# Side-chain replacements in a minibinder against a redoxin domain protein

Target, a redoxin domain-containing protein from Ignavibacteriota: MKYILFFLLLIPFVLTAQQKIQTVNFAQLEREWTAAGDSMVIVSFWATWCKPCVEELPEFEKLNAWLAGKKAKVLLVSLDFPKELKTTLIPFVKRKKIKSKVVLLDGGNPNVWIDKVSTEWSGAIPATLLISPTKNFKDFKEKQCSFEEIKSIIHSLLE

Starting binder, 64 residues: DPNSVAAFVYRPGGKKRLKELFDLHDNGASDEELIALFRKYLPDLSEEEIRRMFEEFKERYFDQ

The two are predicted to dock like this:
């Protein structure tokens, strides 16, 4: 029994040492904010091939650090193709030392889900959704965003 | 890659281009009709590049 417990302790350490990037459909993605209770979600739509998205990532990392202990989180939603998860996305996130939560969206036909995010969205990235359904708050930006810009918008909502 | 399917989808105007492609496909358009639409959107690409991009798009969105 003691030797079995020792092996079990080693296994969890291996599993927790690596950030896991889940591939999600749109219903699963949408639950990130519909099931967040009073928390706000700052959703960045990005991809590794999108130069202005990549330039903006440090701003979301600053935001994520500033949100520590607050009722909000940053969610980085990659639009890289699912087949590129292991070859491109995971290595990229490791190399950039990304600490914010990352998911890979496999939403199928983008015309089905893009309008559900915002009817104003042309489909172009970078794009940012600021959302809290319980606060009746939704703001969408089809542009690069800075840490200071997002902080100024959401600070009063975090009470 | 600026000539990738993903860049074609998630650049300005992508929602409109996708709607046109999916509407034609769902209404029974041939591969050649869909390729013609890619040619319209990407006039600076060679025929070989257009067909490669169409095959990648078809694999990603239509062959599932």
């Amino acid at each position: 029994m003691k030797y079995i417990l020792f092996f079990l302790l080693l296994i969890p350490f291996v599993l927790t040492a690596q950030q896991k990037i889940q591939t999600v459909n749109f219903a699963q993605l949408e639950r990130e904010w519909t099931a967040a209770g009073d928390s706000m979600v700052i959703v960045s739509f990005w991809a590794t091939w999108c130069k202005p998205c990549v330039e903006e990532l440090p701003e979301f990392e600053k935001l994520n650090a500033w949100l520590a202990g607050k009722k909000a989180k940053v969610l980085l939603v990659s639009l890289d193709f699912p087949k590129e998860l292991k070859t491109t996305l995971i290595p990229f996130v490791k190399r950039k030392k990304i600490k914010s939560k990352v998911v890979l969206l496999d939403g199928g036909n983008p015309n089905v889900w893009i309008d559900k995010v915002s009817t104003e969205w042309s489909g172009a990235i970078p794009a940012t959704l600021l959302i809290s359904p319980t606060k009746n708050f939704k703001d969408f930006k089809e542009k690069q965003c800075s840490f200071e810009e997002i902080k100024s918008i959401i600070h009063s909502l975090l009470e | 890659d600026p000539n990738s399917v993903a860049a074609f989808v998630y650049r300005p105007g992508g929602k409109k281009r996708l709607k046109e492609l999916f509407d034609l496909h769902d209404n029974g358009a041939s591969d050649e009709e869909l390729i013609a639409l890619f040619r319209k959107y990407l006039p600076d690409l060679s025929e070989e590049e257009i067909r490669r991009m169409f095959e990648e798009f078809k694999e990603r969105y239509f062959d599932q």

The site on the target combines loop residues A47, W49, L79 to E84, D106, G108, N109 and S122 to I125 with helical residues P110, N111, W113 and I114. The binder faces it mainly with helices 1, 2 and 4. Every structure here, and every gain, loss or lack of change, is a computational estimate rather than a measurement.

## A6S and Y10L

In binder helix 1, A6 touches target W49 and F81. Y10 lies against target W49, L79, P110, W113 and I125, with a backbone hydrogen bond to I125. With both replacements, predicted affinity is lower than for the starting binder, which remains the running best. S6 loses F81, while L10 loses P110 and W113. Leucine may be too small for this hydrophobic pocket, though either replacement could be responsible.

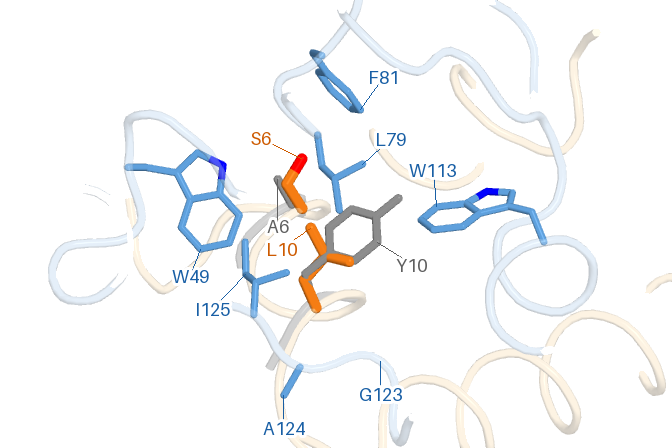
Y10L and A6S near target W49, L79, F81, W113 and I125, with old side chains gray, new ones orange and target residues blue. The close-ups each come from a single predicted structure, whose polar contacts are dashed; the text follows the consensus of the predictions, so the two can differ.

## K19M and Y61F

Binder K19, in helix 2, grazes target N111, and Y61, in helix 4, rests on target G108 and P110. The design scores below the running best. It has no reliable pose, so the loss cannot be traced to either the lysine's charge or the tyrosine's hydroxyl.

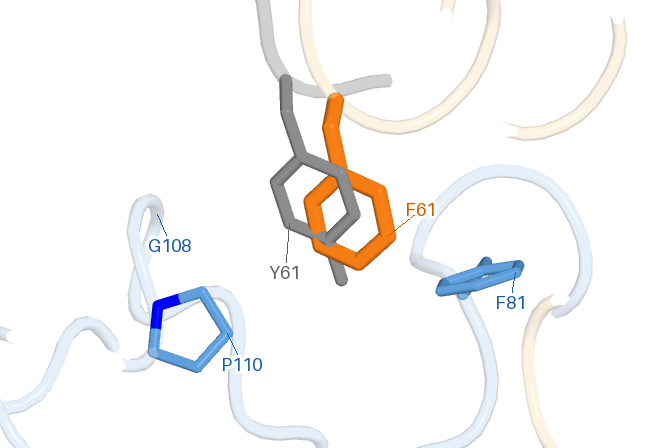
Y61F beside target F81, G108 and P110.

## K15D

Binder K15, in helix 2, forms a salt bridge with target D115 and hydrogen bonds to the backbone of T119, W121 and S122. Aspartate here is predicted to be damaging. The binder's placement becomes uncertain, but a plausible cause is repulsion between the new carboxylate and D115.

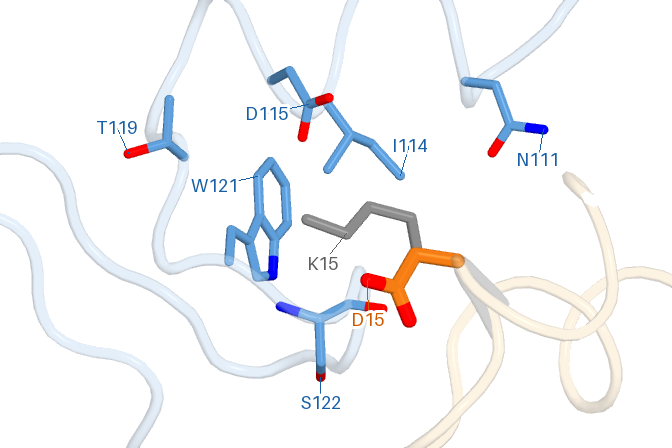
K15D with target D115, T119, W121 and S122.

## D1Q and P12T

Binder D1 brushes target W49, and P12, in the loop after helix 1, contacts target A124. Predicted affinity is much lower for this pair. No dependable pose emerges. Proline may hold the loop in shape, although its role is not tested separately.

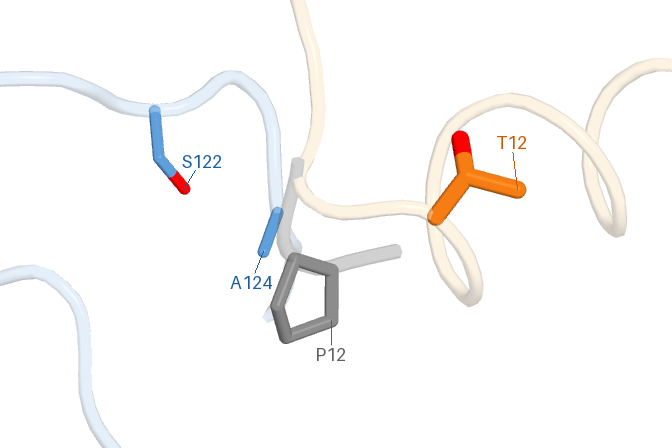
P12T near target S122 and A124, with the variant laid onto the earlier pose.

## L18I

Binder L18, in helix 2, sits against target P110. Isoleucine is predicted to be advantageous, and this design becomes the running best. I18 touches N111 as well as P110, while binder Y10 loses its P110 contact. Branching close to the backbone may fit the start of this target helix better.

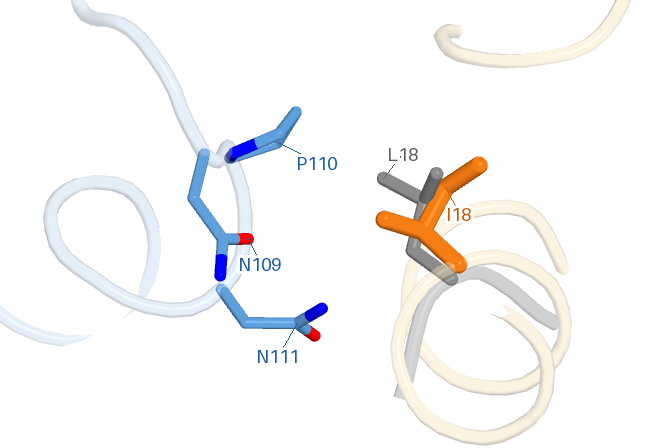
L18I next to target N109, P110 and N111.

## Y10F

Binder Y10 now contacts target W49, L79, W113 and I125. Removing its hydroxyl is predicted to be tolerated, with about the same affinity, and the running best keeps tyrosine. F10 retains those contacts and the backbone bond to I125, and also reaches P110. The ring therefore seems to matter more than the hydroxyl.

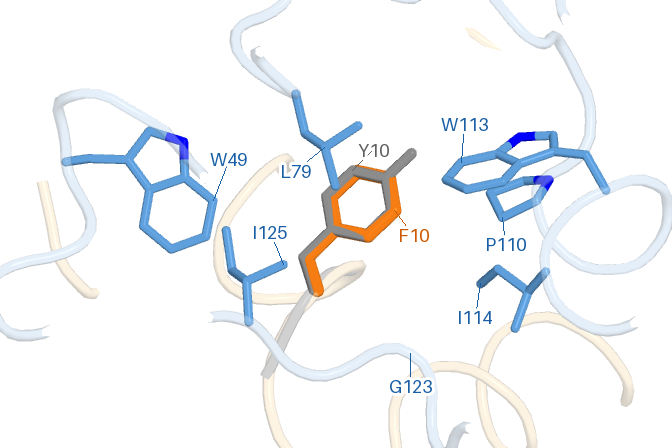
Y10F among target W49, L79, P110, W113 and I125.

## P12A and F22Y

Binder P12 touches target A124, and F22, in helix 2, leans on target N109. Together the replacements score far below the running best. The complex cannot be modelled with confidence. This second loss involving P12 fits a structural role for proline, but the added hydroxyl at 22 could also be at fault.

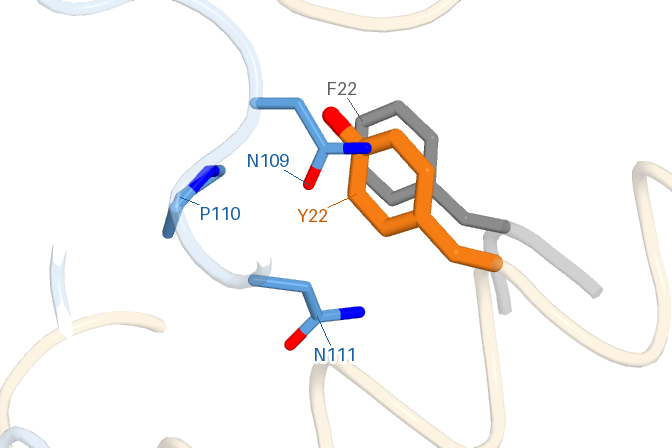
F22Y beside target N109, P110 and N111.

## Y10K and Y61L

Binder Y10 occupies the pocket between target W49, L79, W113 and I125, while Y61 covers target G108 and P110. Replacing both rings is predicted to be severely damaging, and no trustworthy pose remains. Burying lysine's charge among hydrophobic residues is probably costly, and leucine may cover G108 and P110 poorly.

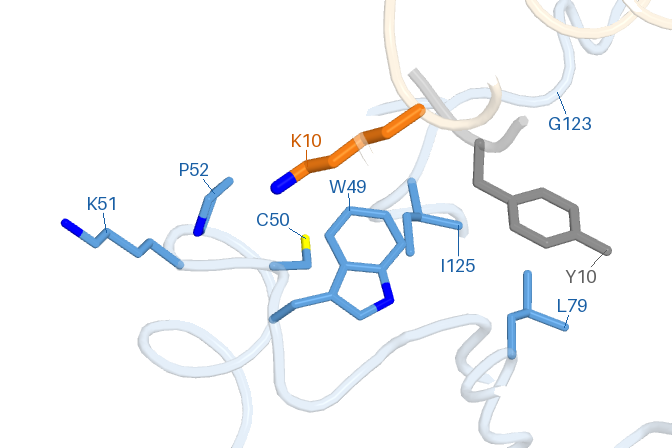
Y10K near target W49, L79 and I125, with the variant laid onto the earlier pose.

## A6S, K19R and E56D

Binder A6 contacts target W49 and F81, K19 skims target N111, and E56, in helix 4, has no steady partner. Predicted affinity is higher, and all three replacements enter the running best.

S6 keeps alanine's contacts, adds D80, and hydrogen bonds to W49 and the L79 backbone. D56 touches F81 and forms a salt bridge with target K83, as does binder E59. R19 still only skims N111. The new polar pairings probably explain the gain, though their shares are unknown. Serine's presence here also points toward Y10L as the problem in the first design.

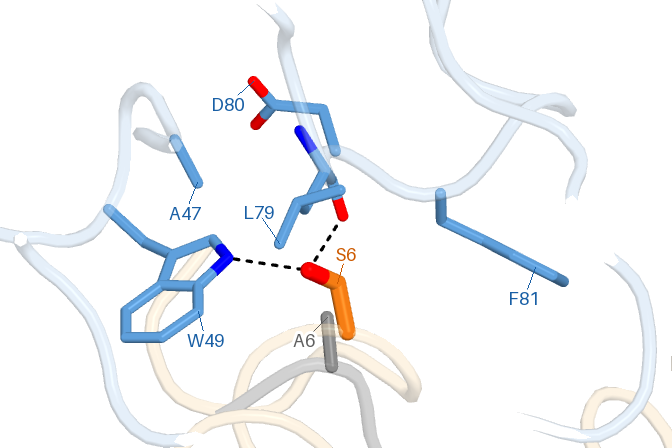
A6S with target A47, W49, L79, D80 and F81.

## K15M and R60K

Binder K15 pairs with target D115, hydrogen bonds to the W121 backbone and touches S122. R60, in helix 4, lies along target F81 and P82 and pairs with D106. This design scores above the running best and takes its place.

K60 preserves arginine's contacts. M15 trades lysine's partners for P110, N111 and I114, and binder F22 gains P110. Hydrophobic packing may more than repay the lost salt bridge, although K15M is not isolated. The earlier K15D result may thus reflect the added negative charge more than the missing positive one.

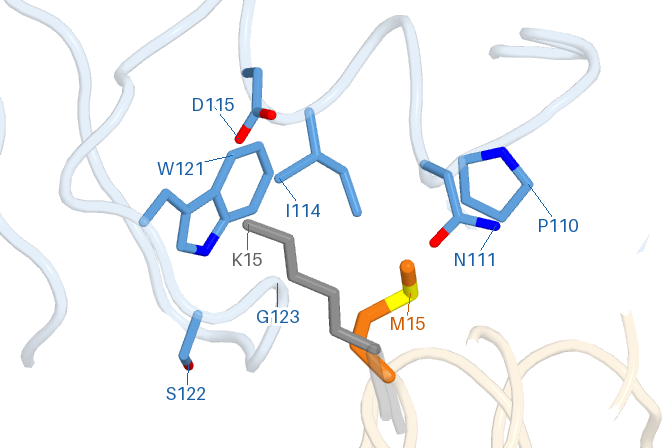
K15M among target P110, N111, I114, D115, W121 and S122.

## D1S and I18L

Binder D1 lies near the like charge of target E84, and I18 now only grazes target P110 and N111. With serine at 1 and leucine back at 18, predicted affinity is far lower. L18 contacts P110, and the backbone hydrogen bonds to N111 that appear involve binder L18 and R19. However, binder S6 loses its hydrogen bond to W49, R11 loses its contact with W49, and M15 leaves P110. A shift across the interface may outweigh any relief of charge repulsion.

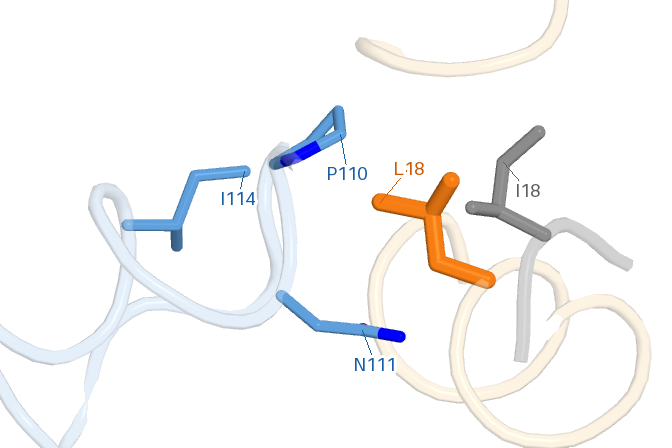
I18L beside target P110, N111 and I114.

## Y10F and I18K

Binder Y10 contacts target W49, L79, W113 and I125, while I18 sits lightly by target P110 and N111. The combination is predicted to be strongly damaging. K18 touches P110 and hydrogen bonds to N109, but binder V9 loses P110, and F22 loses both N109 and P110. F10 gains P110 and gives up side-chain packing with I125. Since Y10F alone was neutral in an earlier background, the long, charged lysine is the likelier cause.

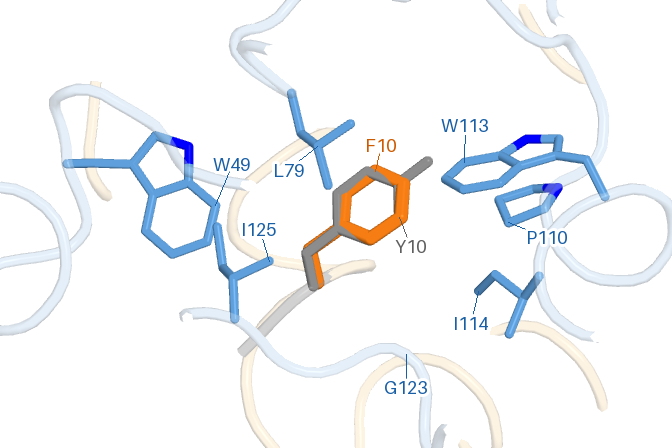
Y10F with target W49, L79, P110, W113 and I125.

## V9I and I18T

Binder V9, in helix 1, rests on target P110, which I18 grazes along with N111. The pair is predicted to be advantageous and is carried forward. I9 keeps the P110 contact, and T18 only brushes that residue. New hydrogen bonds join binder S4 to target E84 and binder R19 to target N111. A larger side chain at 9 and a smaller, still branched one at 18 may seat the helices better around P110.

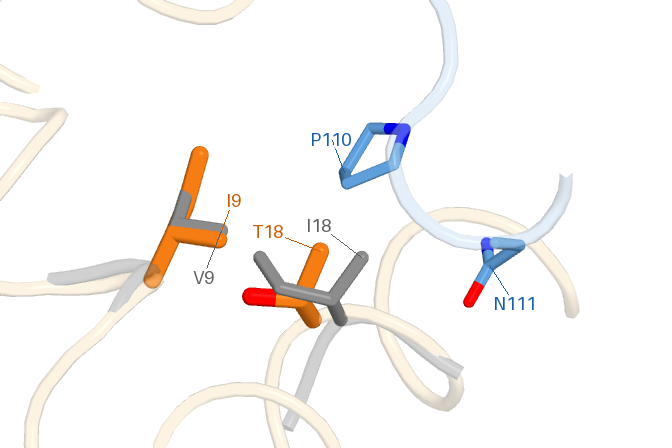
V9I and I18T near target P110 and N111.

## A7S and Y10L

Binder A7, in helix 1, touches target W49, and Y10 spans target W49, L79, P110, W113 and I125. The design scores well below the running best, by a large margin, and its pose is unresolved. Leucine again may underfill the pocket, with an unknown contribution from serine.

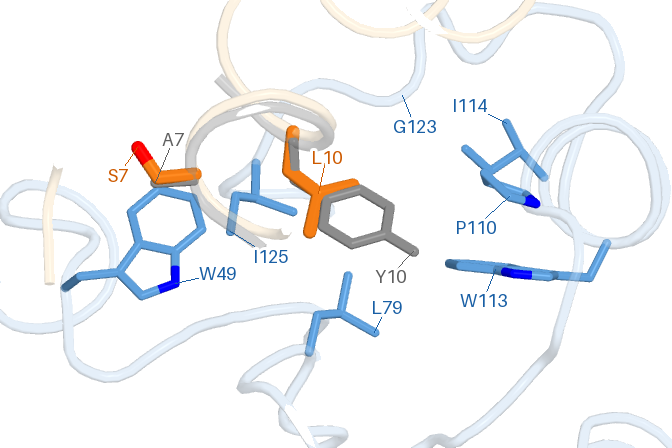
Y10L and A7S near target W49, L79, P110, W113 and I125.

## A7F

Binder A7 has target W49 as its only partner. With phenylalanine there, predicted affinity is lower. F7 still contacts only W49, and binder R11 loses its hold on that residue. The ring appears to displace a neighbor without gaining a new partner.

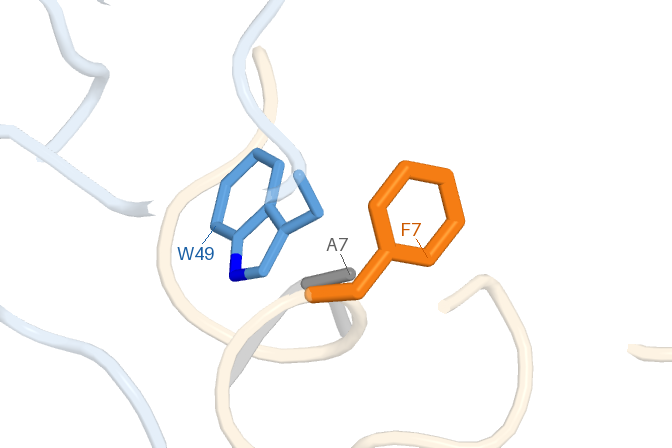
A7F against target W49.

## Y10L and F22R

Binder Y10 fills its pocket beside target W49 and W113, and F22 covers target N109 and P110. These replacements are predicted to be highly damaging. With no credible pose, the explanation is tentative: two aromatic surfaces that meet P110 are removed at once.

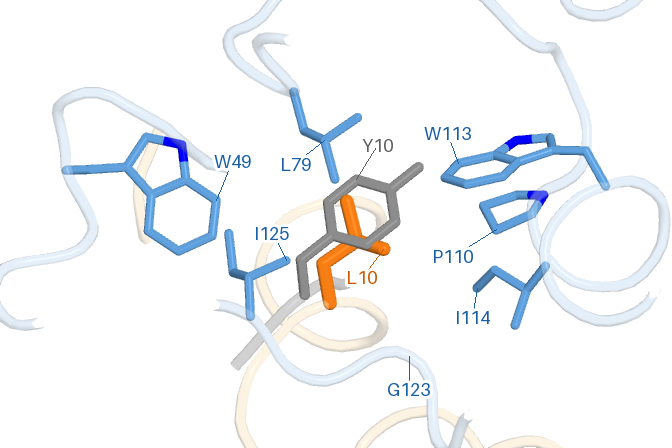
Y10L among target W49, L79, P110, W113 and I125.

## S6F and K60V

Binder S6 nestles by target D80 and F81, hydrogen bonding to W49 and the L79 backbone. K60 touches target F81 and pairs with D106. Predicted affinity is much lower, and the binder has no settled placement. Phenylalanine cannot make serine's side-chain bonds and is probably too bulky, while valine cannot form the salt bridge.

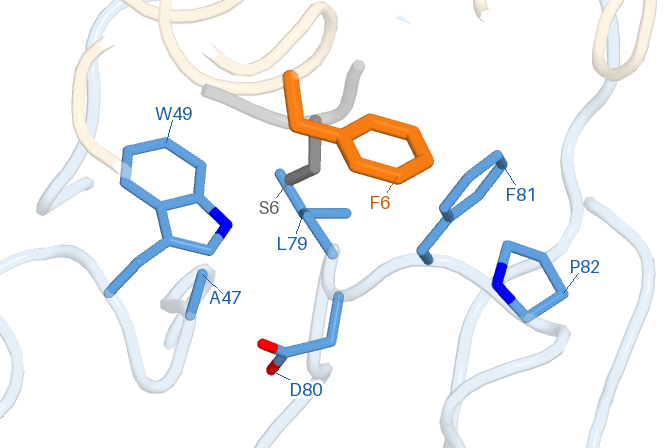
S6F with target A47, W49, L79, D80, F81 and P82.

## P2Y and Y61K

Binder P2 lightly touches target W49, and Y61 lies over target G108 and P110. This design scores far below the running best. Y2 remains marginal at W49, K61 merely grazes G108, and both the S4 bond to target E84 and the K60 salt bridge to target D106 disappear. Losing the ring at 61 may loosen helix 4, though P2Y could contribute.

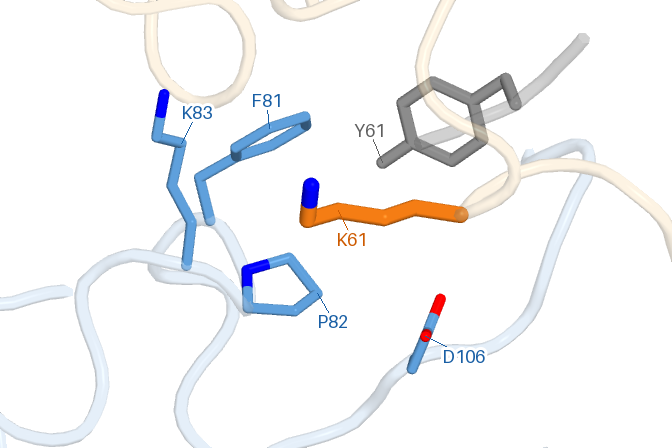
Y61K near target F81, P82, K83 and D106, with the old binder laid onto the new pose.

## The resulting binder

The best design overall is the one produced by V9I and I18T: DPNSVSAFIYRPGGMKRTRELFDLHDNGASDEELIALFRKYLPDLSEEEIRRMFEDFKEKYFDQ

Relative to the start it carries A6S, V9I, K15M, L18T, K19R, E56D and R60K. Its predicted affinity is far higher, and its interface is modelled with confidence.

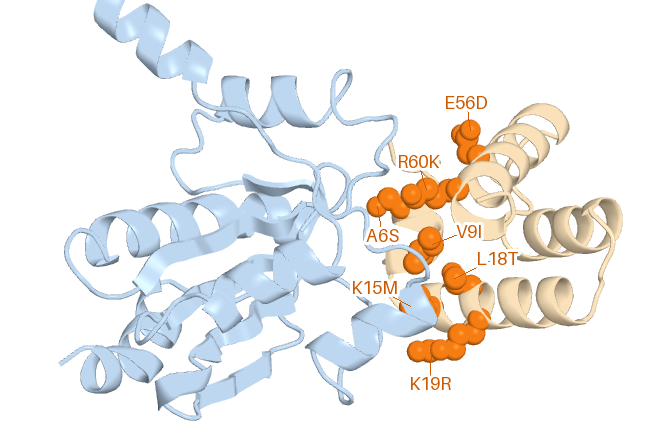
The whole final complex, with the target pale blue, the binder pale orange and side chains that differ from the start as orange spheres.

## What this target wants

The predictions favor an aromatic ring at binder position 10, tyrosine or phenylalanine, in the pocket of target W49, L79, P110, W113 and I125, with a backbone hydrogen bond to I125. Beside target W49 they favor small side chains: serine at 6 for hydrogen bonding and alanine at 7. Around target P110 they favor the nonpolar surfaces of binder I9, M15, F22 and Y61, with a compact, branched residue at 18.

At the edge, the favored design pairs binder D56 and E59 with target K83, K60 with target D106, S4 with target E84, and R19 with target N111.

The predictions argue directly against aspartate at 15 and phenylalanine at 7. Evidence from combined replacements, which is less certain, also discourages leucine or lysine at 10, lysine or leucine at 18, bulk at 6, valine at 60, and replacing P12, F22 or Y61.